The target was an acyl carrier protein from Streptomyces.

Target sequence: MTVSSEVPATGVRESVKEAVAQVLEREGVDPAVDLFDQGVTSLAFIRIVAQLNEKYGVKLDVTELEDASIDSLAALVDAETGGKDRLTQKGAR

Starting antibody Fv (heavy and light chains numbered sequentially and prefixed H: and L:, leaving target residues unprefixed): VH: QVQLVQSGAEVKKPGASVKVSCKASGYDFKGSAINWMRQAPGQGLEWMGWILPRFGLTTYADKFQGRVTFTLDTSISTAYMELSRLRSDDTAVYYCARQQRGSNSLDYWGQGTLVTVSS VL: DVVMTQSPLSLPVTLGQPASISCRSSQSYVNGKGNTYLHWYLQKPGQSPQLLIYLVSNRFSGVPDRFSGSGSGTDFTLKISRVEAEDVGVYYCMQTLWLVITFGQGTKLEIK

Predicted structure:
């Protein structure tokens, strides 16, 4: 039975999808496709980053991004938090 | 091969503006931030801020906030730095440099642009 | 405000002898991947700065192996095992902290 550490909230990727959906007020954003290729403006992108910064208590280094996809943003969050949002090990140091 | 080529020297009067260009080649221009620095005669390096071409995002050092603007023309892989309300203590060599992805080091620098502000 | 302090500010060295430059930061920062964004540059007379060492200890392409970097926390060191005439110039450390770049004051290396 593997019930330990499961978080009722979503993982990092799901948190990024949620932030994107909230800022854009829409669903159906492809997580592997650059947000700017899906009609996201620079202002909307800044707002998405600001929400993630607040949620995770970090300042994401957007200069590290190769593209602005949900998947890439999630990887960036993982890099700044040291992977602490793993479902099986909540709050890992 | 990575290259950053800057515009030529400028002489300006106090109160004017200057716009320095930085044309990049040999890499994916959109993928790396361009940082701007200056160096007054006989002084050390001073960071002014960066622009990330892919997203049009900018950060300005506090000292220059409100006087400096970074812009781009991505069709010719060129970054610009405009400094307004020039003073004599803005006399310096201005540099652009590419920020290397992953390390955040400034791995390639332009040749520098001397801006002289005098009456 | 991050302050980067280099010592010495002036470094006369006999040709062929070792040199050591210290850089101290007023704050330490290591990201979630364990990276410390501390880098070293050389500005030779009349030239643009050039990258020597990135991420504390990695030599940039084309940099001779007589250059080495070390340190952790707030204290970092650049070493030159045997100074050559071409090593003359001003050495800068640089730190990136939360997307803000700060340079040290510079260390002028001269042959005495």

All structures and binding effects described here were computed, and none was measured in a laboratory.

## Step 1: L:N31L

The substitution L:N31L, in CDR-L1, left predicted affinity essentially unchanged. The asparagine had only grazed target E80, and the leucine found no lasting contact, so there was apparently little to lose at this edge of the interface. The starting design remained the incumbent, the best design so far.

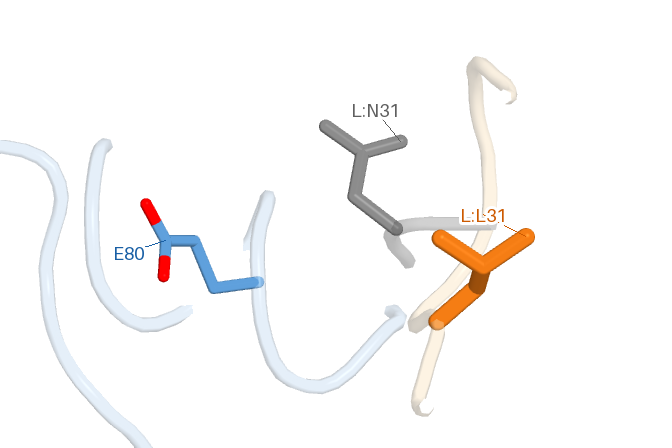
L:N31L near target E80, with the old side chain gray, the new one orange and the target residue blue. In every panel, a dashed line is a polar contact in that particular model; the text follows the consensus of the predictions, so the two can differ.

## Step 2: H:R101W

With H:R101W in CDR-H3, predicted affinity decreased sharply. The arginine had hydrogen-bonded to the backbone of E64, in an acidic target loop. The tryptophan variant could not be placed reliably, so its contacts are unknown, but a flexible, positive side chain plausibly suited that loop better than a bulky neutral ring.

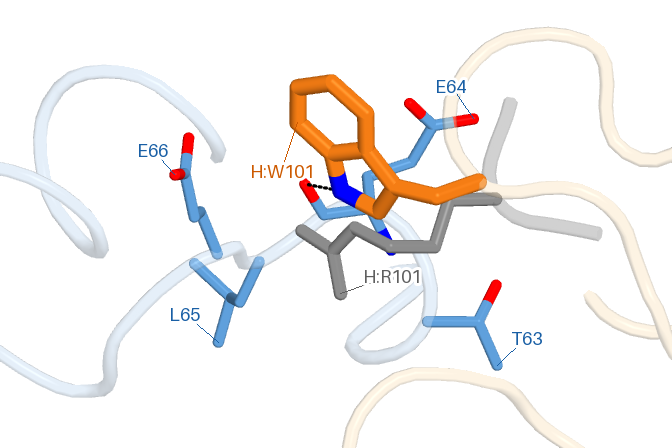
H:R101W beside target T63, E64, L65 and E66.

## Step 3: L:T96K and L:L97D

The CDR-L3 pair L:T96K and L:L97D scored above the incumbent and was carried forward. Neither original residue had engaged the target steadily. L:K96 now formed a salt bridge with D61 and a hydrogen bond to T63, while L:D97 had no stable partner. Elsewhere, E64 traded its hydrogen bond with the H:G102 backbone for bonds with H:N104 and L:Y37, and L:W98 gained one to the K59 backbone.

Placing a positive charge beside D61 is the most obvious explanation, but the substitutions arrived together, so neither can take the credit alone.

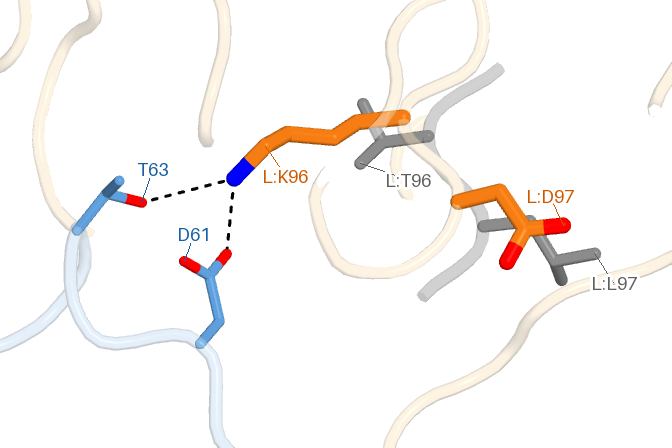
L:T96K and L:L97D with target D61 and T63.

## Step 4: L:K96H and L:L99A

Predicted affinity decreased when L:K96H was combined with L:L99A. Histidine, shorter than lysine and mostly neutral, kept neither the salt bridge to D61 nor the bond to T63, and alanine gave up the leucine's packing against D61. Some neighboring hydrogen bonds also rearranged. Loosening the hold on D61 from both positions probably contributed.

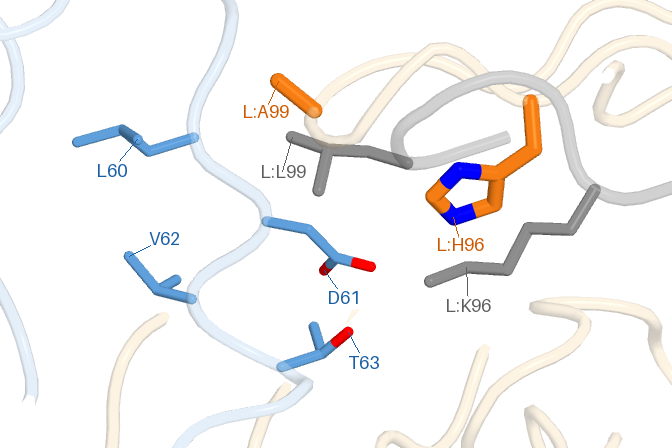
L:K96H and L:L99A along target L60 to T63.

## Step 5: L:K96Y and L:W98Y

A design carrying L:K96Y and L:W98Y scored below the incumbent. L:Y96 hydrogen-bonded to D61 and T63 but had no charge to offer for a salt bridge. L:Y98 lay against K59, L60 and D61 as tryptophan had, keeping the bond to the L60 backbone while losing that to K59. Either loss could have mattered, even though the partners stayed much the same.

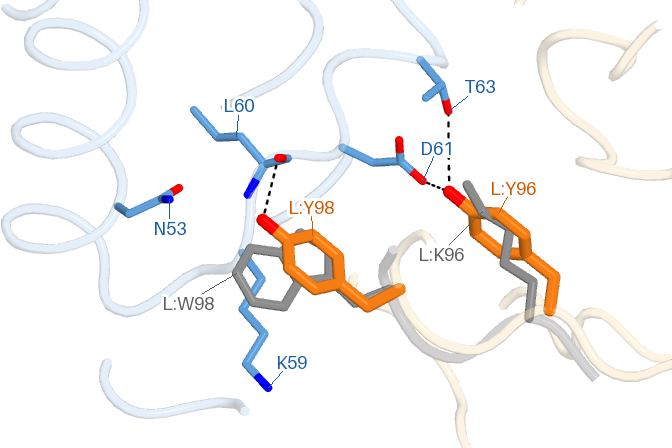
L:K96Y and L:W98Y with target N53, K59, L60, D61 and T63.

## Step 6: L:L99V

Shortening a CDR-L3 side chain through L:L99V decreased predicted affinity. Valine still rested against D61, so its own contacts do not explain the result. The cost may have been indirect, since packing disappeared between H:R101 and E64 and between L:W98 and D61.

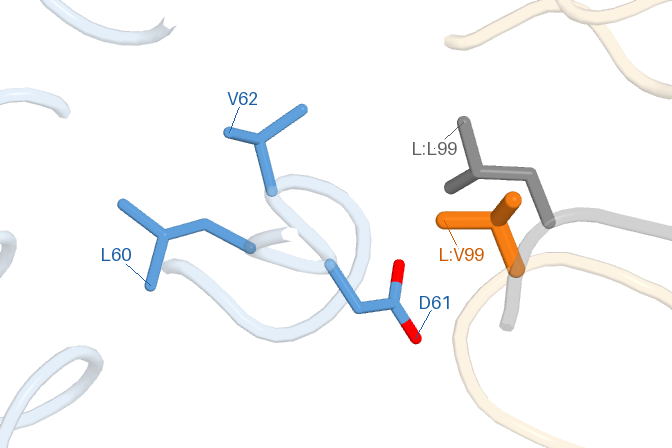
L:L99V near target L60, D61 and V62.

## Step 7: H:R54Y

In CDR-H2, H:R54Y scored far below the incumbent. Arginine had hydrogen-bonded to the E66 backbone. Tyrosine instead bonded to D34 and lay against D34, F36 and A68, while H:L57 lost its contact with F45. New contacts need not be better contacts: these probably could not repay the removal of a positive charge beside the acidic loop.

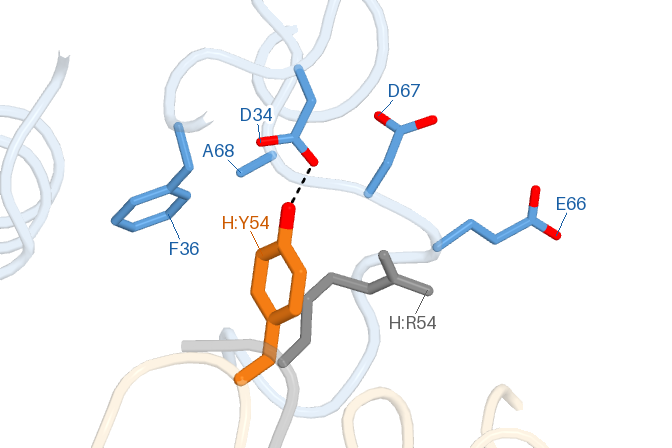
H:R54Y among target D34, F36, E66, D67 and A68.

## Step 8: H:F55L

Predicted affinity increased with H:F55L, also in CDR-H2, and this design became the incumbent. Phenylalanine had touched F36, F45, L65 and A68, with its backbone bonded to S42. Leucine kept F36, L65 and A68, added D67, and let go of F45 and S42.

Its neighbors gained too, as H:L57 reached F36 and V62 and H:R54 settled against E66, although some contacts elsewhere, including the bond from H:N104 to E64, were lost. A smaller, still hydrophobic side chain may have let the whole loop fit this largely nonpolar patch more closely.

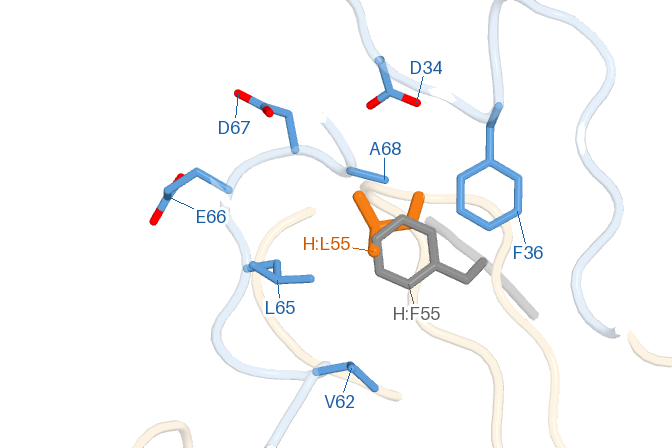
H:F55L with target F36, V62, L65, D67 and A68.

## Step 9: H:R54Y and H:L57V

Together, H:R54Y and H:L57V brought a large decrease in predicted affinity. H:R54, by now salt-bridged to E66, gave way to a tyrosine leaning on F36. H:L57 had spanned F36, S42, F45, I46 and V62, whereas the shorter valine only brushed I46, and the binder shifted on the target. Losing both a charge pair and a hydrophobic anchor was the likely cause, though their shares cannot be separated.

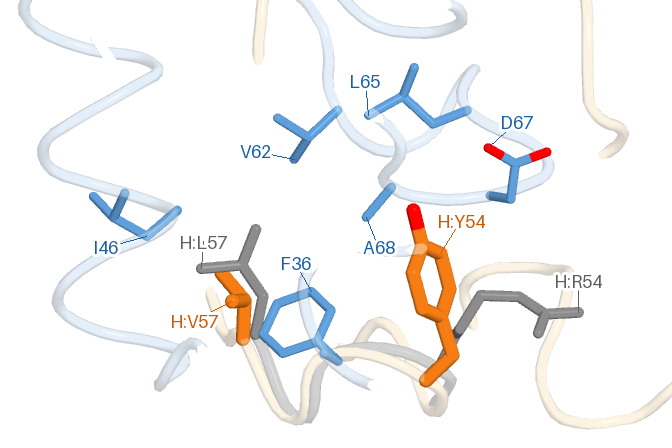
H:R54Y and H:L57V near target F36, I46 and V62, with the old binder overlaid on the new pose.

## Step 10: L:G32S

The CDR-L1 substitution L:G32S scored above the incumbent and was retained. Glycine had scarcely reached E80, in a target helix, while serine pressed against it and hydrogen-bonded to its backbone. A small polar side chain seems to have added a contact at the rim without disturbing the rest of the interface.

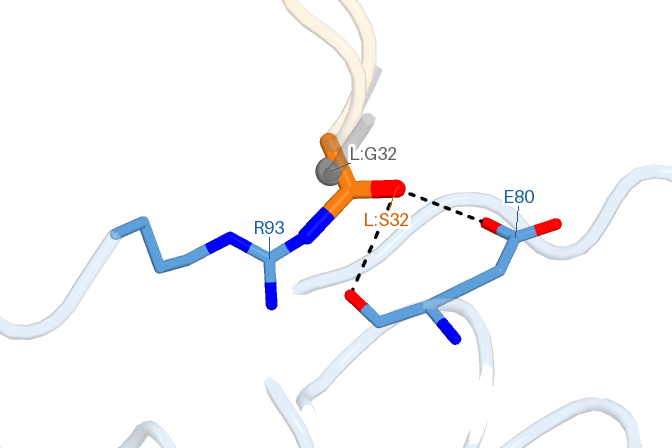
L:G32S with target E80 and R93.

## Step 11: H:L55F

Restoring phenylalanine through H:L55F decreased predicted affinity steeply. The position regained F45 and its backbone bond to S42, but H:L57 came away from F36 and V62, and H:R54 exchanged its E66 salt bridge for a backbone hydrogen bond. This largely reversed step 8, supporting the idea that the ring made its contacts at its neighbors' expense.

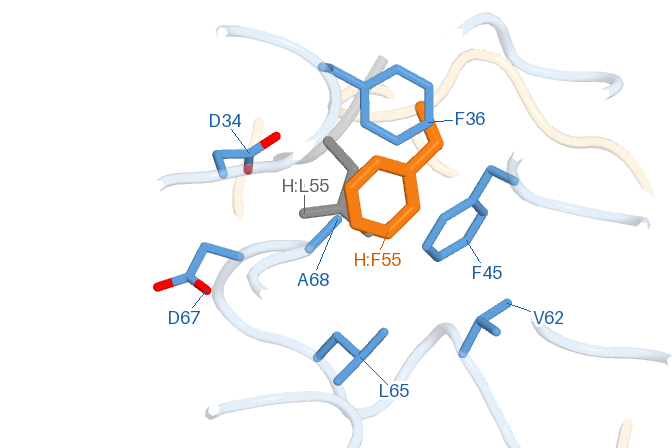
H:L55F with target F36, F45, V62, L65 and A68.

## Step 12: H:L55H and L:W98I

The combination of H:L55H and L:W98I scored far below the incumbent. Histidine kept F36 and A68 but lost L65 and D67. In the incumbent, L:W98 lay across helix residues I46, V49, A50 and N53, touched K59 and bonded to the L60 backbone; isoleucine reached only K59 and D61. The binder also moved, and H:R54 lost E66. Poorer packing at either substituted site could have been responsible.

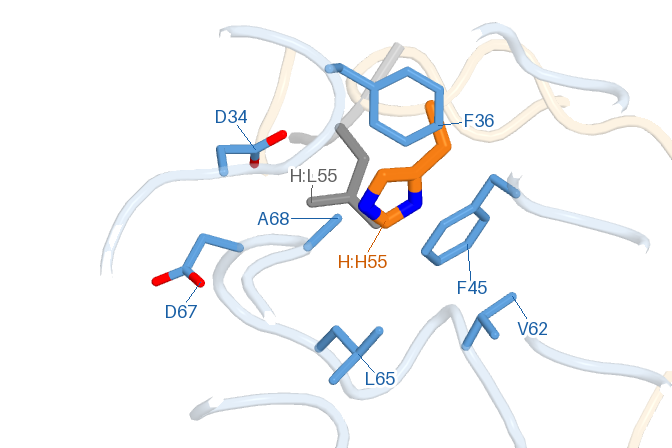
H:L55H near target F36, L65, D67 and A68.

## Step 13: L:W98N

On its own, L:W98N greatly decreased predicted affinity. Asparagine offered a hydrogen bond to the K59 backbone but none of the tryptophan's packing, and the binder adopted a different pose. A small polar group apparently could not stand in for a broad ring covering the helix face.

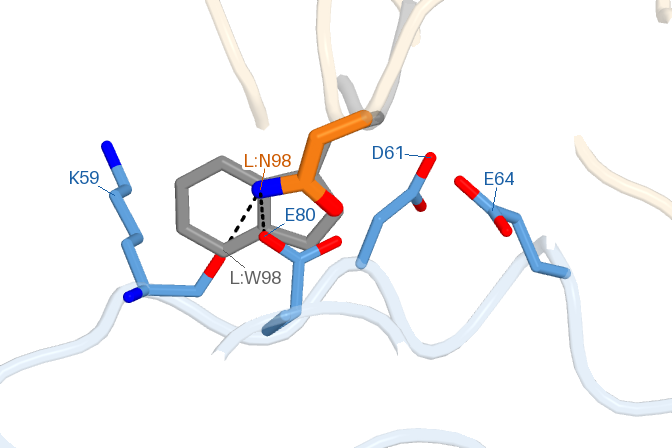
L:W98N with target K59, D61, E64 and E80, the old binder superimposed on the new pose.

## Step 14: H:N104G and L:W98F

Pairing H:N104G in CDR-H3 with L:W98F gave a design that scored far below the incumbent. Glycine removed the hydrogen bond to D61. Phenylalanine held on to V49 and N53 alone and, having no ring NH, could not donate a side-chain bond to the L60 backbone. The H:R54 salt bridge was lost as well. Both substitutions removed interactions, so the blame cannot be assigned to one.

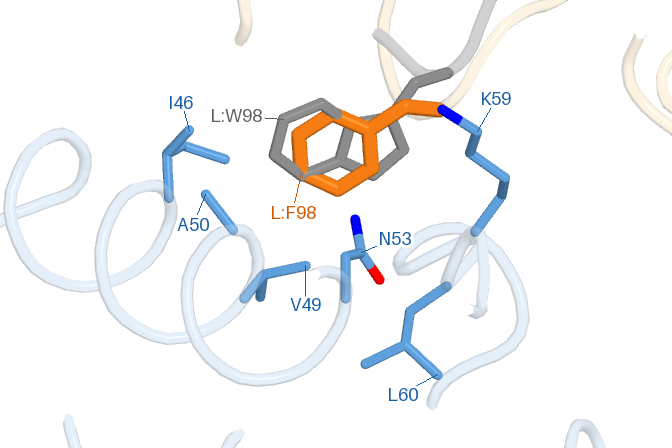
L:W98F with target I46, V49, A50, N53, K59 and L60.

## Step 15: L:W98Y

Tested alone, L:W98Y caused a large decrease in predicted affinity. Tyrosine sat against K59 and D61 instead of the helix. In the shifted pose, L:K96 recovered a salt bridge with D61 that the incumbent no longer made, but H:R54 lost its bridge to E66, and H:L55 lost L65 and D67. Aromatic character was evidently not enough; the size and shape of tryptophan probably helped position the whole binder.

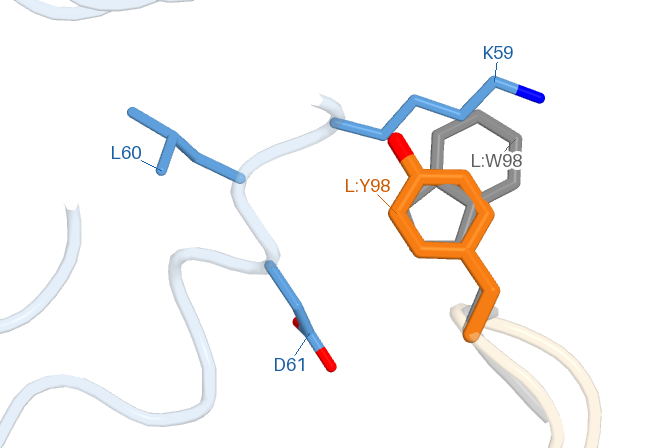
L:W98Y beside target K59, L60 and D61, with the old binder laid over the new pose.

## Step 16: H:L55R

The H:L55R variant scored below the incumbent. Arginine formed a salt bridge with D34 and still touched F36, but it left L65, D67 and A68. Nearby, H:L57 lost F36 and the H:T58 backbone lost its bond to S42. Even on this acidic surface, a new charge pair seemed worth less here than compact hydrophobic packing.

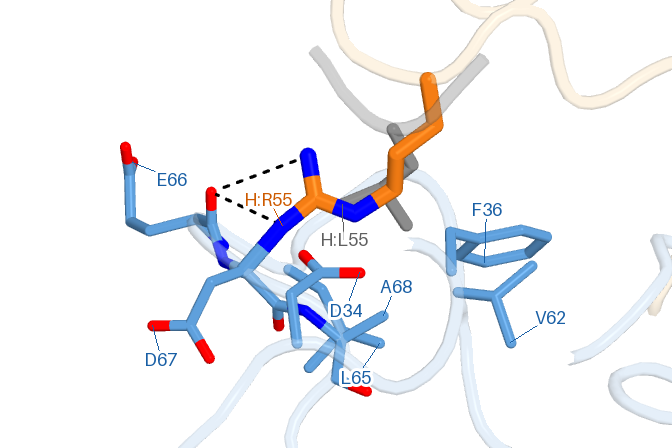
H:L55R among target D34, F36, L65, D67 and A68.

## Step 17: H:L55F and H:T58P

Predicted affinity decreased sharply with H:L55F plus H:T58P. Proline, which lacks a backbone NH, did not keep the threonine's bond to S42, and the H:F55 backbone bonded there instead. The pose shifted, and H:R54 lost E66 while H:L57 lost F36. Since H:L55F alone had already been very costly, the proline's own effect remained unclear.

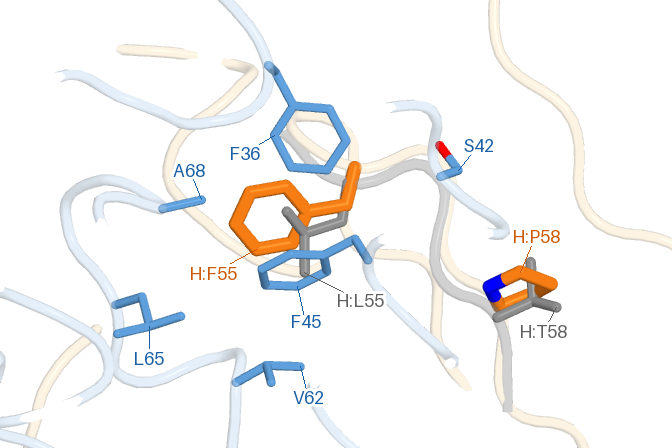
H:L55F and H:T58P near target F36, S42 and F45, with the old binder overlaid on the new pose.

## Step 18: H:R101Y and L:L99Y

With H:R101Y and L:L99Y, the design scored far below the incumbent. H:Y101 still lay against E64 but could not reproduce the arginine's salt bridge to it, while L:Y99 touched I46 as leucine had. L:K33 picked up a bridge to E64, yet H:R54 lost its own to E66, and H:W50 and H:L55 came off T63 and F36, respectively. The missing charge, the added bulk or both may have unsettled the interface.

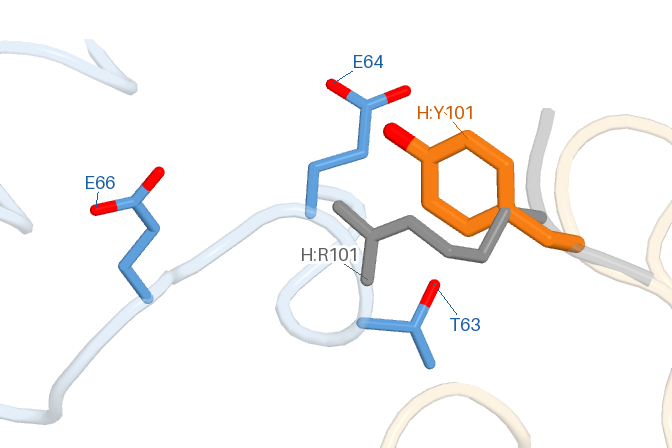
H:R101Y beside target T63, E64 and E66.

## The resulting design

The best design was the incumbent from step 10, carrying H:F55L, L:G32S, L:T96K and L:L97D. It scored far above the starting design, and its interface was predicted with confidence. In this model L:D97 formed a salt bridge with K59, while L:K96 no longer made a steady contact, a further reason not to credit step 3 to the lysine alone.

Final sequence: VH: QVQLVQSGAEVKKPGASVKVSCKASGYDFKGSAINWMRQAPGQGLEWMGWILPRLGLTTYADKFQGRVTFTLDTSISTAYMELSRLRSDDTAVYYCARQQRGSNSLDYWGQGTLVTVSS VL: DVVMTQSPLSLPVTLGQPASISCRSSQSYVNSKGNTYLHWYLQKPGQSPQLLIYLVSNRFSGVPDRFSGSGSGTDFTLKISRVEAEDVGVYYCMQKDWLVITFGQGTKLEIK

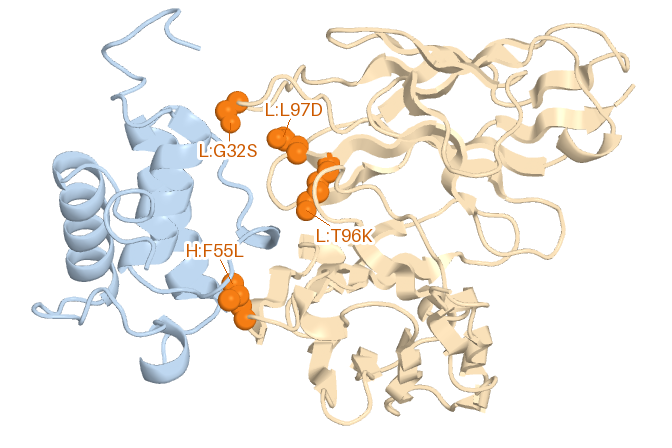
The whole final complex, with the target pale blue, the binder pale orange and the side chains that differ from the start as orange spheres.

## What this target wants

The predictions favored two hydrophobic anchors. One was tryptophan at L:98, covering the helix from I46 to N53 and bonding to the L60 backbone. The other was the pair of leucines at H:55 and H:57, fitted around F36, F45, V62 and L65, with the H:T58 backbone bonded to S42. Single substitutions supported the choices at L:98 and H:55, whereas H:57 and H:58 were changed only alongside other positions.

Along the acidic loop, the models favored arginines at H:54 and H:101, facing E66 and E64. Hydrogen bonds from H:Q99, H:G102 and H:N104 and packing by H:W50 and H:L52 on T63 completed that surface, though none was tested in isolation. On the light chain, the predictions also preferred serine at L:32 beside E80, leucine at L:99 against I46, and L:K96 with L:D97 as a pair.

The changes to avoid, by these predictions, were aromatic replacements for either arginine, rings or a long charged side chain at H:55, anything smaller than tryptophan at L:98, and shortening L:L99. Several such variants made new local contacts while losing others nearby, so each substitution is best judged across the whole interface.